# Substitutions in a two-helix minibinder against a Colletotrichum cyclin

The starting design is a 64-residue minibinder that lays two helices against a cyclin from the Colletotrichum acutatum species complex. All the structures and binding effects here are computed predictions, not measurements.

Target sequence: MPDMSRFPDGIREMRPDIVRHLQVAHAMLGLLPETLFLSVNIVDRFCCEQSFCGEAYYKLIGCTALWIASKYIEAKGRVPSLKRLMQFIPEGYYRDERFFIRLEMDILTELK

Starting binder: SEEEEEEEVEKTLRDLREVLRDALAKARSPSVSSSRRRSLRNMASFLRDLIFSLEENRRRRRRA

The two are predicted to dock like this:
């Protein structure tokens, strides 16, 4: 169980909903359990080091983390497209795939 | 509804601006490493572009 005392208050309140959101996306995409576990780990580690809050941004981080995890764990043909991943983010907030690529680079840089 | 969607966008923008403000404040702290400061500034740049994009999207919808 992660140490919740290190997270900003907004993150602690939203985390159960975001983890549930990732669980739904993971199930619908048919990915391995390891992919879900790694994606949650990525989200927690990234958010723990940042004072980022807000549901929409957290969901964007979650979706990007799932993409990162899938590229690490899944066979090449099983990695979901960004188009499929974007279906799990509210329409009208994030329409530009370039933001996902930028966020992926920032997450990987922060976490190595 | 359209009114609920507008309120959610406004809440999102408010939250993103707060995150941006916090990242910039942390980037100015003398206790952070050079690597961490660069990461915070990159995230601030990302957040600025995201906020701008959402504001432009919102303005376009209001004109339509």
């Amino acid at each position: 169980m992660p140490d919740m005392s290190r997270f900003p208050d907004g993150i602690r309140e939203m985390r159960p909903d975001i983890v549930r959101h990732l669980q739904v996306a993971h199930a619908m995409l048919g990915l391995l359990p390891e992919t879900l576990f790694l994606s949650v780990n990525i989200v927690d580690r990234f958010c723990c080091e940042q004072s980022f809050c807000g549901e929409a941004y957290y969901k964007l981080i979650g979706c990007t983390a799932l993409w990162i995890a899938s590229k690490y764990i899944e066979a090449k043909g099983r990695v979901p497209s960004l188009k499929r991943l974007m279906q799990f983010i509210p329409e009208g907030y994030y329409r530009d795939e370039r933001f996902f690529i930028r966020l992926e680079m920032d997450i990987l840089t922060e976490l190595k | 509804s359209e009114e609920e969607e507008e309120e959610e966008v406004e809440k999102t923008l408010r939250d993103l601006r707060e995150v941006l403000r916090d990242a910039l404040a942390k980037a100015r702290s003398p206790s952070v490493s050079s690597s961490r400061r660069r990461s915070l500034r990159n995230m601030a740049s990302f957040l600025r572009d995201l906020i701008f994009s959402l504001e432009e999207n919102r303005r376009r919808r209001r004109r339509a």

The binder's first helix runs along the target's S51–Y57 stretch. The second sets F46 among target Y57, L60, F99, R102 and L103, with polar contacts to target E49, R102 and E110 on either side. Each candidate is made from the best design so far, the incumbent, and compared with it. Substitutions always refer to the binder.

## D22E and L47F

Binder D22 hydrogen-bonds to target S51, and L47 rests on target Y57. With D22E and L47F, predicted affinity stands below that of the starting design. No reliable pose emerges. The longer acid may miss the serine, or the ring may crowd the tyrosine, but the two effects cannot be separated.

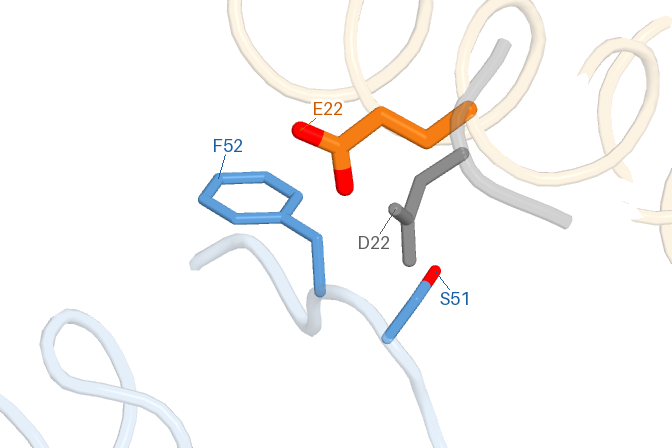
D22E beside target S51 and F52, with the old side chain gray, the new one orange and target residues blue. Dashes in these pictures mark polar contacts in a single prediction; some don't hold up in repeat predictions, and the text doesn't count them.

## R36V, F46L and L47F

Binder R36 hydrogen-bonds to the backbone of target E49 and pairs with target E110, while F46 occupies its hydrophobic site and L47 touches target Y57. Introducing R36V, F46L and L47F decreases the modelled affinity, and the binder has no dependable placement. L47F is common to both losses, but removing a salt bridge and shrinking a well-packed ring could also be responsible.

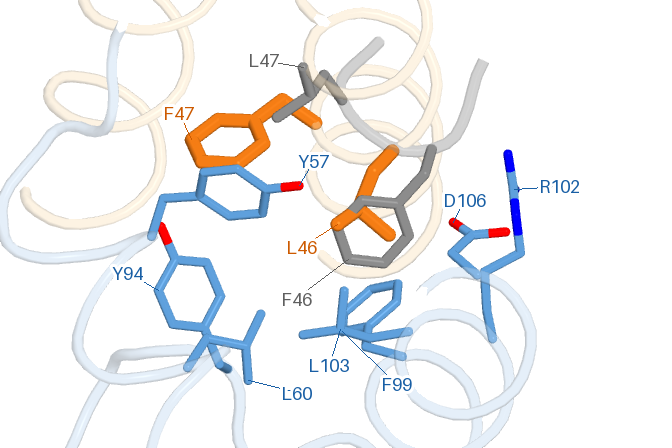
F46L and L47F among target Y57, L60, F99, R102 and L103.

## D22N and S35R

D22N replaces the acid bonded to target S51 with an amide, and S35R changes a serine with no steady target contact. The computed verdict is improved binding, and this becomes the incumbent. N22 only grazes target S51 and F52, and R35 finds no lasting partner, so contacts do not explain the gain. A more positive binder may suit the acidic target residues E49 and E110.

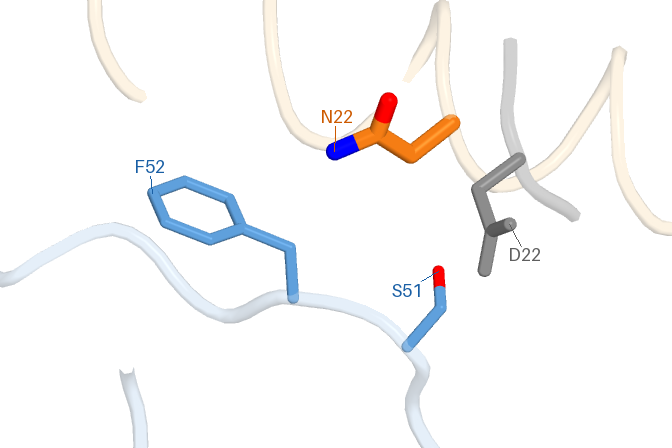
D22N next to target S51 and F52.

## L16M and L50D

Binder L16 packs against target Y57, and L50 against target F99. With L16M and L50D, the design is predicted to rank alongside the incumbent, which stays. The pose, however, is different: M16 lies on target I101 and M105, and D50 pairs with target K71, close to the like charge of E104. The tie therefore does not show that the original site accepts an acid at position 50.

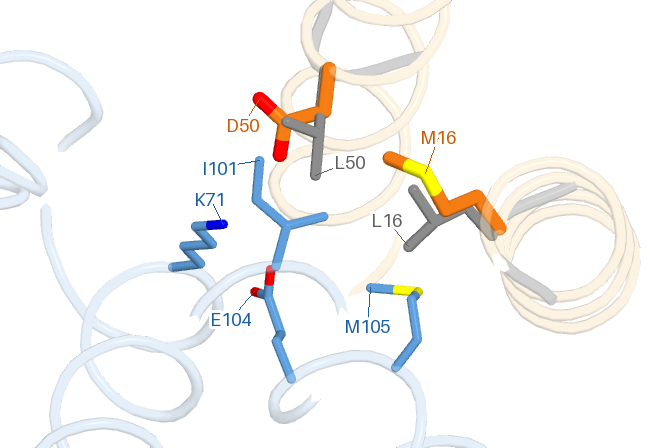
L50D and L16M near target K71, I101, E104 and M105, with the old binder laid onto the new pose.

## S39D

Binder S39 hydrogen-bonds to target E110. The S39D change is predicted to hurt binding badly, and no convincing pose remains. The likely cause is that a hydroxyl donor gives way to a carboxylate, which cannot donate that bond and repels the glutamate.

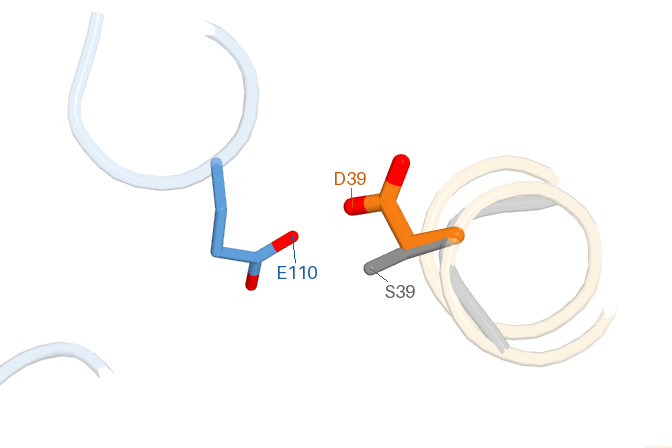
S39D facing target E110, with the variant laid onto the incumbent's pose.

## K26V

In the incumbent, binder K26 leans on target S51. Introduce K26V and the prediction shows no real shift in binding, so lysine stays. V26 just brushes target F52. Binder A23 and M43 gain contact with that ring and L16 with target A56, while D15 leaves target G54. These small adjustments may offset the loss of the lysine.

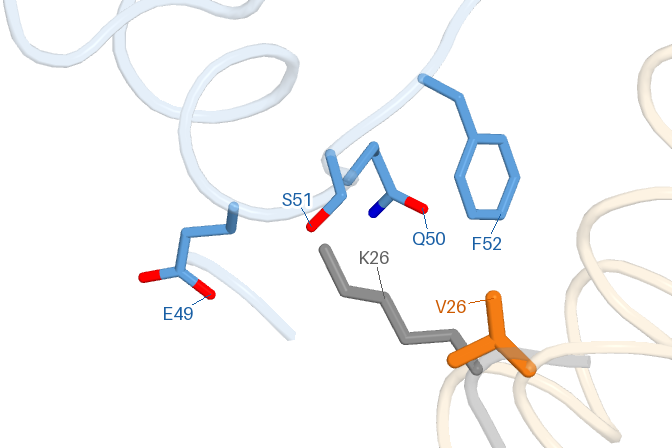
K26V beside target E49, Q50, S51 and F52.

## F46D

Binder F46 is surrounded by target Y57, L60, F99, R102 and L103. Predicted affinity after F46D falls below the incumbent's, with no trustworthy pose. Aspartate presumably leaves this largely hydrophobic site underfilled and puts a charge in it, for which nearby target R102 seems unable to compensate.

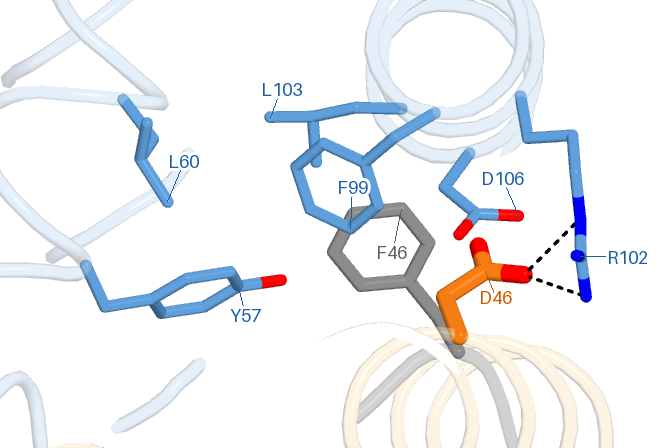
F46D among target Y57, L60, F99, R102 and L103.

## V9L, K11P, L50I and L54F

Binder V9 has no steady target contact, K11 forms a salt bridge with target E55, L50 touches target F99, and L54 touches target Y93. Introducing V9L, K11P, L50I and L54F sharply decreases the expected affinity, and the complex loses any well-defined arrangement. Proline is a natural suspect, since it removes the salt bridge and disrupts a helix, but the other substitutions are not cleared.

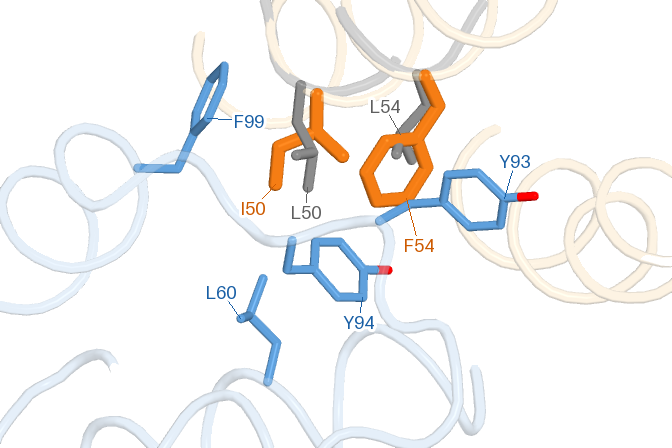
L50I and L54F near target L60, Y93, Y94 and F99, with the variant laid onto the incumbent's pose.

## E5L

Binder E5, early in the first helix, makes no consistent contact with the target. For E5L, the computed call is weaker binding. L5 barely reaches target E91 and G92, and the contacts offer no clear explanation. An exposed leucine may simply be less suitable here than a solvated glutamate.

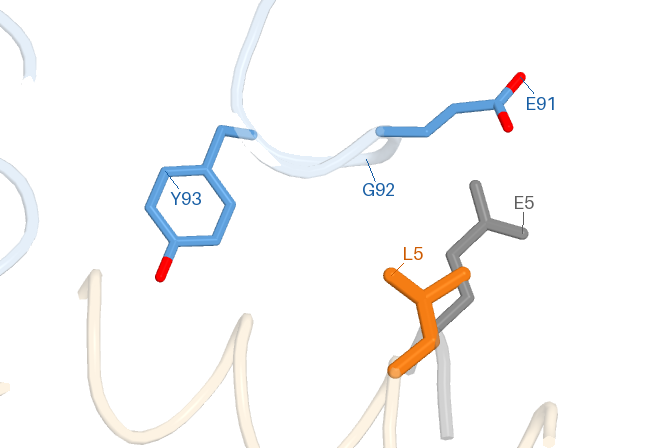
E5L near target E91, G92 and Y93.

## N42R

Binder N42 only just reaches target D106. With N42R, the design is predicted to rank above the incumbent and replaces it. R42 packs against target D106 and forms salt bridges with both D106 and E110, while binder R35 gains a hydrogen bond to the E110 backbone. Arginine's reach and charge plausibly suit this pair of acids, one helical turn apart.

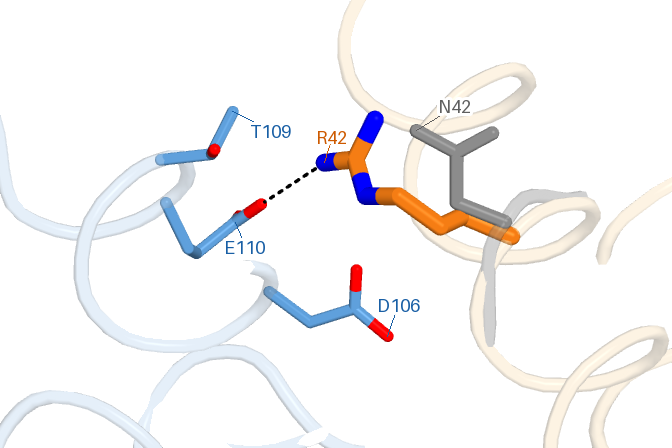
N42R with target D106, T109 and E110.

## F46I

Binder F46 still contacts target Y57, L60, F99, R102 and L103. The F46I change is computed to hurt binding severely, leaving no credible pose. Leucine, in combination, and aspartate also lost ground here. Hydrophobicity alone appears insufficient, and the site probably needs the size and flat face of the ring.

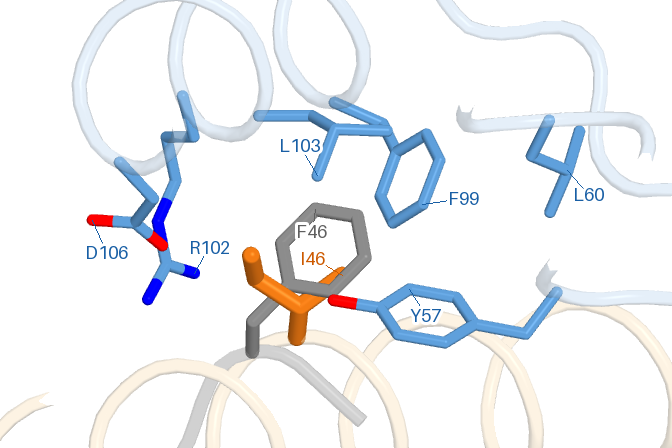
F46I among target Y57, L60, F99, R102 and L103.

## R42Y

Binder R42 bridges target D106 and E110. Introduce R42Y and the result is a steep decline in predicted binding, without a settled pose. Tyrosine cannot make either salt bridge. Since neutral asparagine did support a pose, the bulky, rigid ring may also fit poorly.

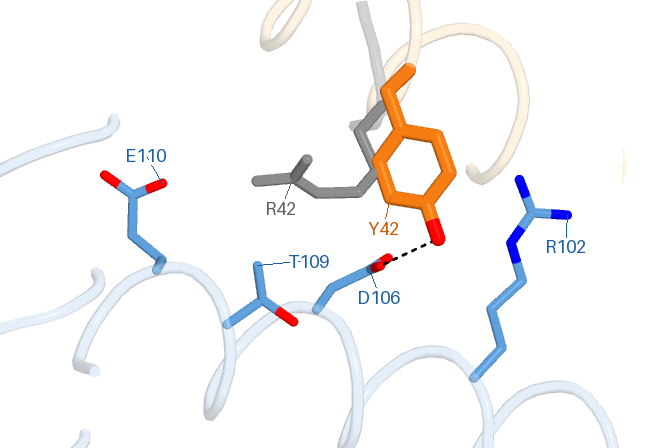
R42Y near target R102, D106, T109 and E110.

## T12V, L16F and A25E

Binder T12 touches target Y93, L16 touches target Y57, and A25 has no steady partner. After T12V, L16F and A25E, predicted affinity stands above the incumbent's, and all three are carried forward.

V12 now packs on target A56 and Y93, and F16 on A56, Y57 and Y93, while E25 stays clear of the target. Binder D15 gains contact with target A56 and a hydrogen bond to the Y57 backbone, and E8 meets target P90. Fuller nonpolar packing between the tyrosines is a likely reason, though no substitution is tested alone.

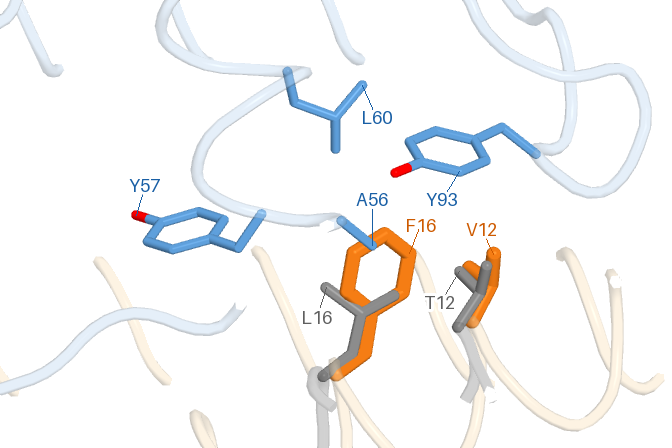
L16F and T12V against target A56, Y57, L60 and Y93.

## E5I and S53P

Binder E5 now lies near the like charge of target E91, and S53 packs against target Y94 and F99. Introducing E5I and S53P greatly decreases the modelled affinity. Neither new residue keeps a steady target contact. Proline lacks the amide hydrogen a helix needs, and the resulting distortion probably outweighs any relief of repulsion at position 5.

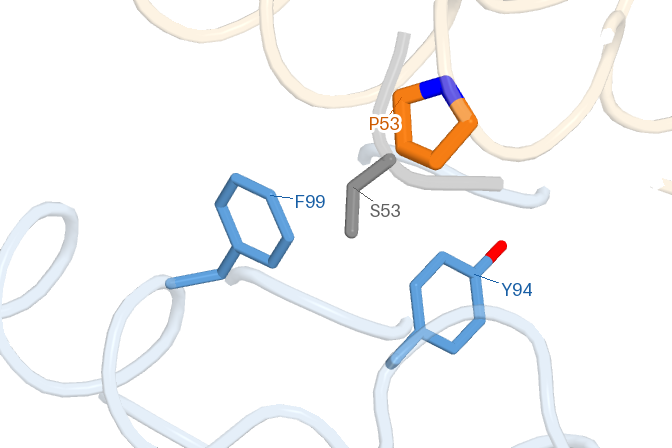
S53P beside target Y94 and F99.

## S53P and R63A

Here S53P, at the serine touching target Y94 and F99, is paired with R63A, at an arginine with no steady target contact. The prediction is weakened binding. P53 keeps target F99 but loses Y94, and A63 finds no partner. Two losses sharing this proline point toward it, while their different sizes suggest that the accompanying substitutions matter too.

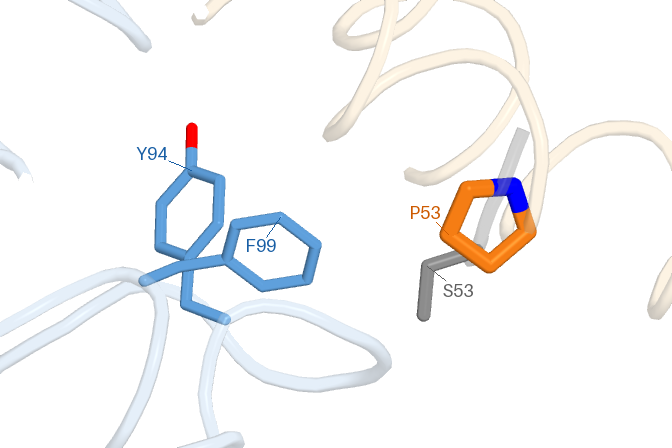
S53P with target Y94 and F99.

## E2P, N22K, L40A and M43A

Binder E2 has no steady target contact. N22, L40 and M43 all touch target F52, and M43 also reaches target Q50 and Y57. With E2P, N22K, L40A and M43A, the design is expected to outrank the incumbent, and it takes over.

K22, A40 and A43 all pack on target F52. Binder K26 gains a hydrogen bond to target S51, and S39 one to target Q50, although R42 loses its bridge to target D106. The alanines may let the ring settle closer between the helices, but the credit belongs to the set. P2 remains off the interface, at the start of the helix, where proline is usually easy to accommodate.

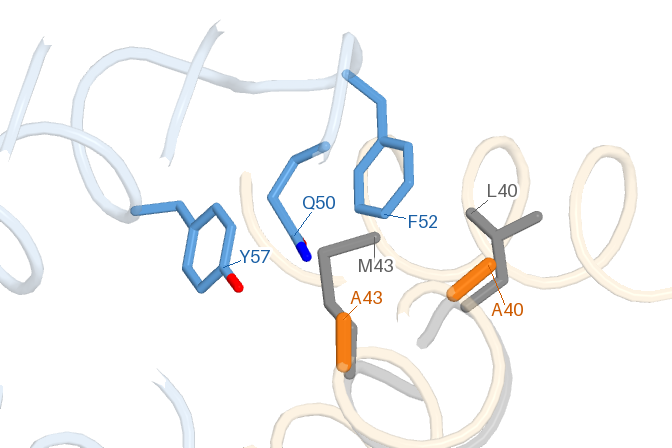
M43A and L40A around target Q50, F52 and Y57.

## R42H, S45W and N57W

Binder R42 contacts target D106 and T109 and pairs with E110, S45 hydrogen-bonds to target R102, and N57 touches target R95. Together, R42H, S45W and N57W are about neutral for predicted binding and are not adopted.

H42 grazes target D106, W45 grazes R102, and W57 holds no contact. Binder K26 and S39 also lose hydrogen bonds. The contacts do not explain the tie, but arginine at 42 is evidently dispensable in this combination.

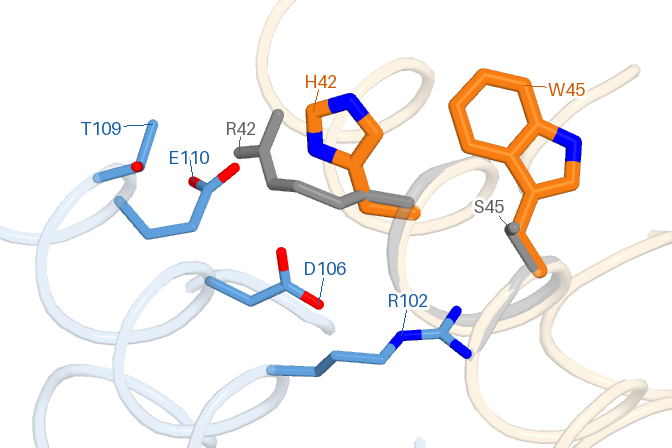
R42H and S45W near target R102, D106, T109 and E110.

## E8N and V9T

Binder E8 skims target P90 and Y93, and V9 rests on target G92. Introduce E8N and V9T and computed binding hardly shifts, so the incumbent stays. N8 lightly touches target E91 and G92, and T9 brushes G92. Binder E5 gains contact with target E91, while R35 loses its bond to the target E110 backbone and D49 its packing on target R102. This loosely held edge seems tolerant of modest polar substitutions.

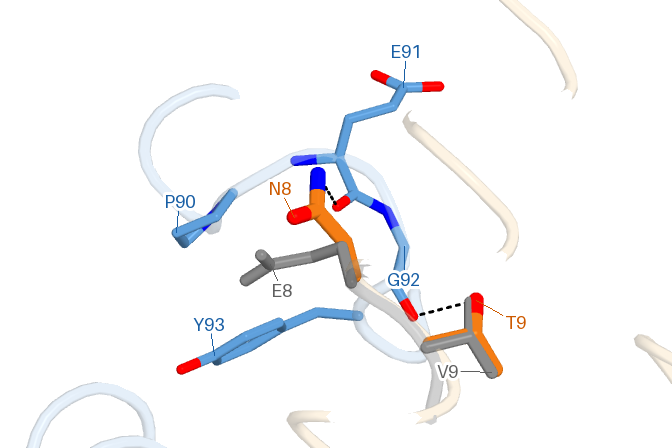
E8N and V9T beside target P90, E91, G92 and Y93.

## A43N and L54F

Binder A43 packs on target F52, and L54 barely meets target G92 and Y93. After A43N and L54F, predicted affinity stands far below the incumbent's.

N43 hydrogen-bonds to target Q50 and Y57, and F54 packs on target Y93 and Y94. However, binder A23 loses target F52, V9 loses target G92, and K26 exchanges target S51 for the E49 backbone. The new contacts may come at the cost of unseating the first helix. Either substitution could be responsible, and L54F also appeared in an earlier large loss.

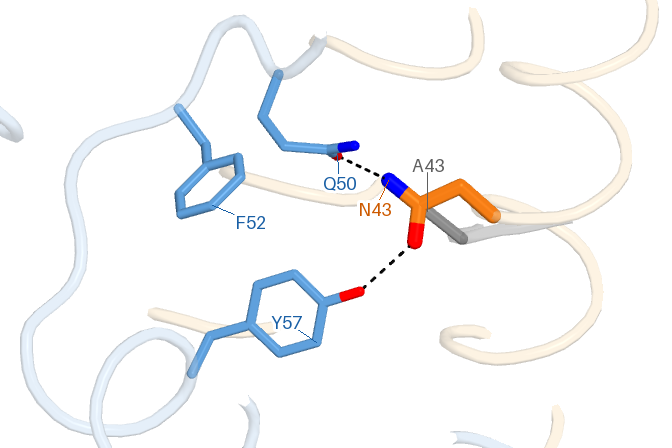
A43N among target Q50, F52 and Y57.

## The best design

The best design is the one produced by E2P, N22K, L40A and M43A, which also inherits T12V, L16F, A25E, S35R and N42R. It is predicted to bind far better than the start, with a confidently modelled interface.

Its sequence: SPEEEEEEVEKVLRDFREVLRKALEKARSPSVSSRRRRSARRAASFLRDLIFSLEENRRRRRRA

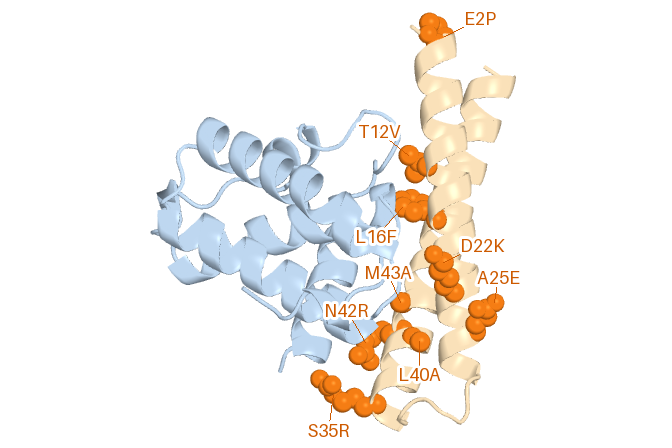
The whole final complex, with the target pale blue, the binder pale orange and side chains that differ from the start as orange spheres.

## What this target wants

The predictions favor a hydrophobic center built on binder F46, which meets target Y57, F99, R102 and L103, with L47 and L50 alongside. On the first helix, they favor nonpolar V12 and aromatic F16 against the patch formed by target A56, Y57 and Y93, with D15 bonding to the target backbone. Target F52 is well served by V19, K22 and alanines at 23, 40 and 43, though the evidence for these comes from combined substitutions or contacts alone.

Near the acidic target residues E49, D106 and E110, the predictions favor donors and positive charge: binder R35, R36, S39 and R42, with direct evidence for serine at 39 and arginine at 42. Binder S45 and D49 complement target R102. Positions 8, 9 and 26 appear more forgiving.

The clearest things to avoid are aspartate at 39, tyrosine at 42, and smaller, nonaromatic residues at 46. Leucine at 5 also lowers predicted binding. Mid-helix prolines, phenylalanine at 47 or 54, and asparagine at 43 occur only in losing combinations, so they warrant caution even where they add contacts.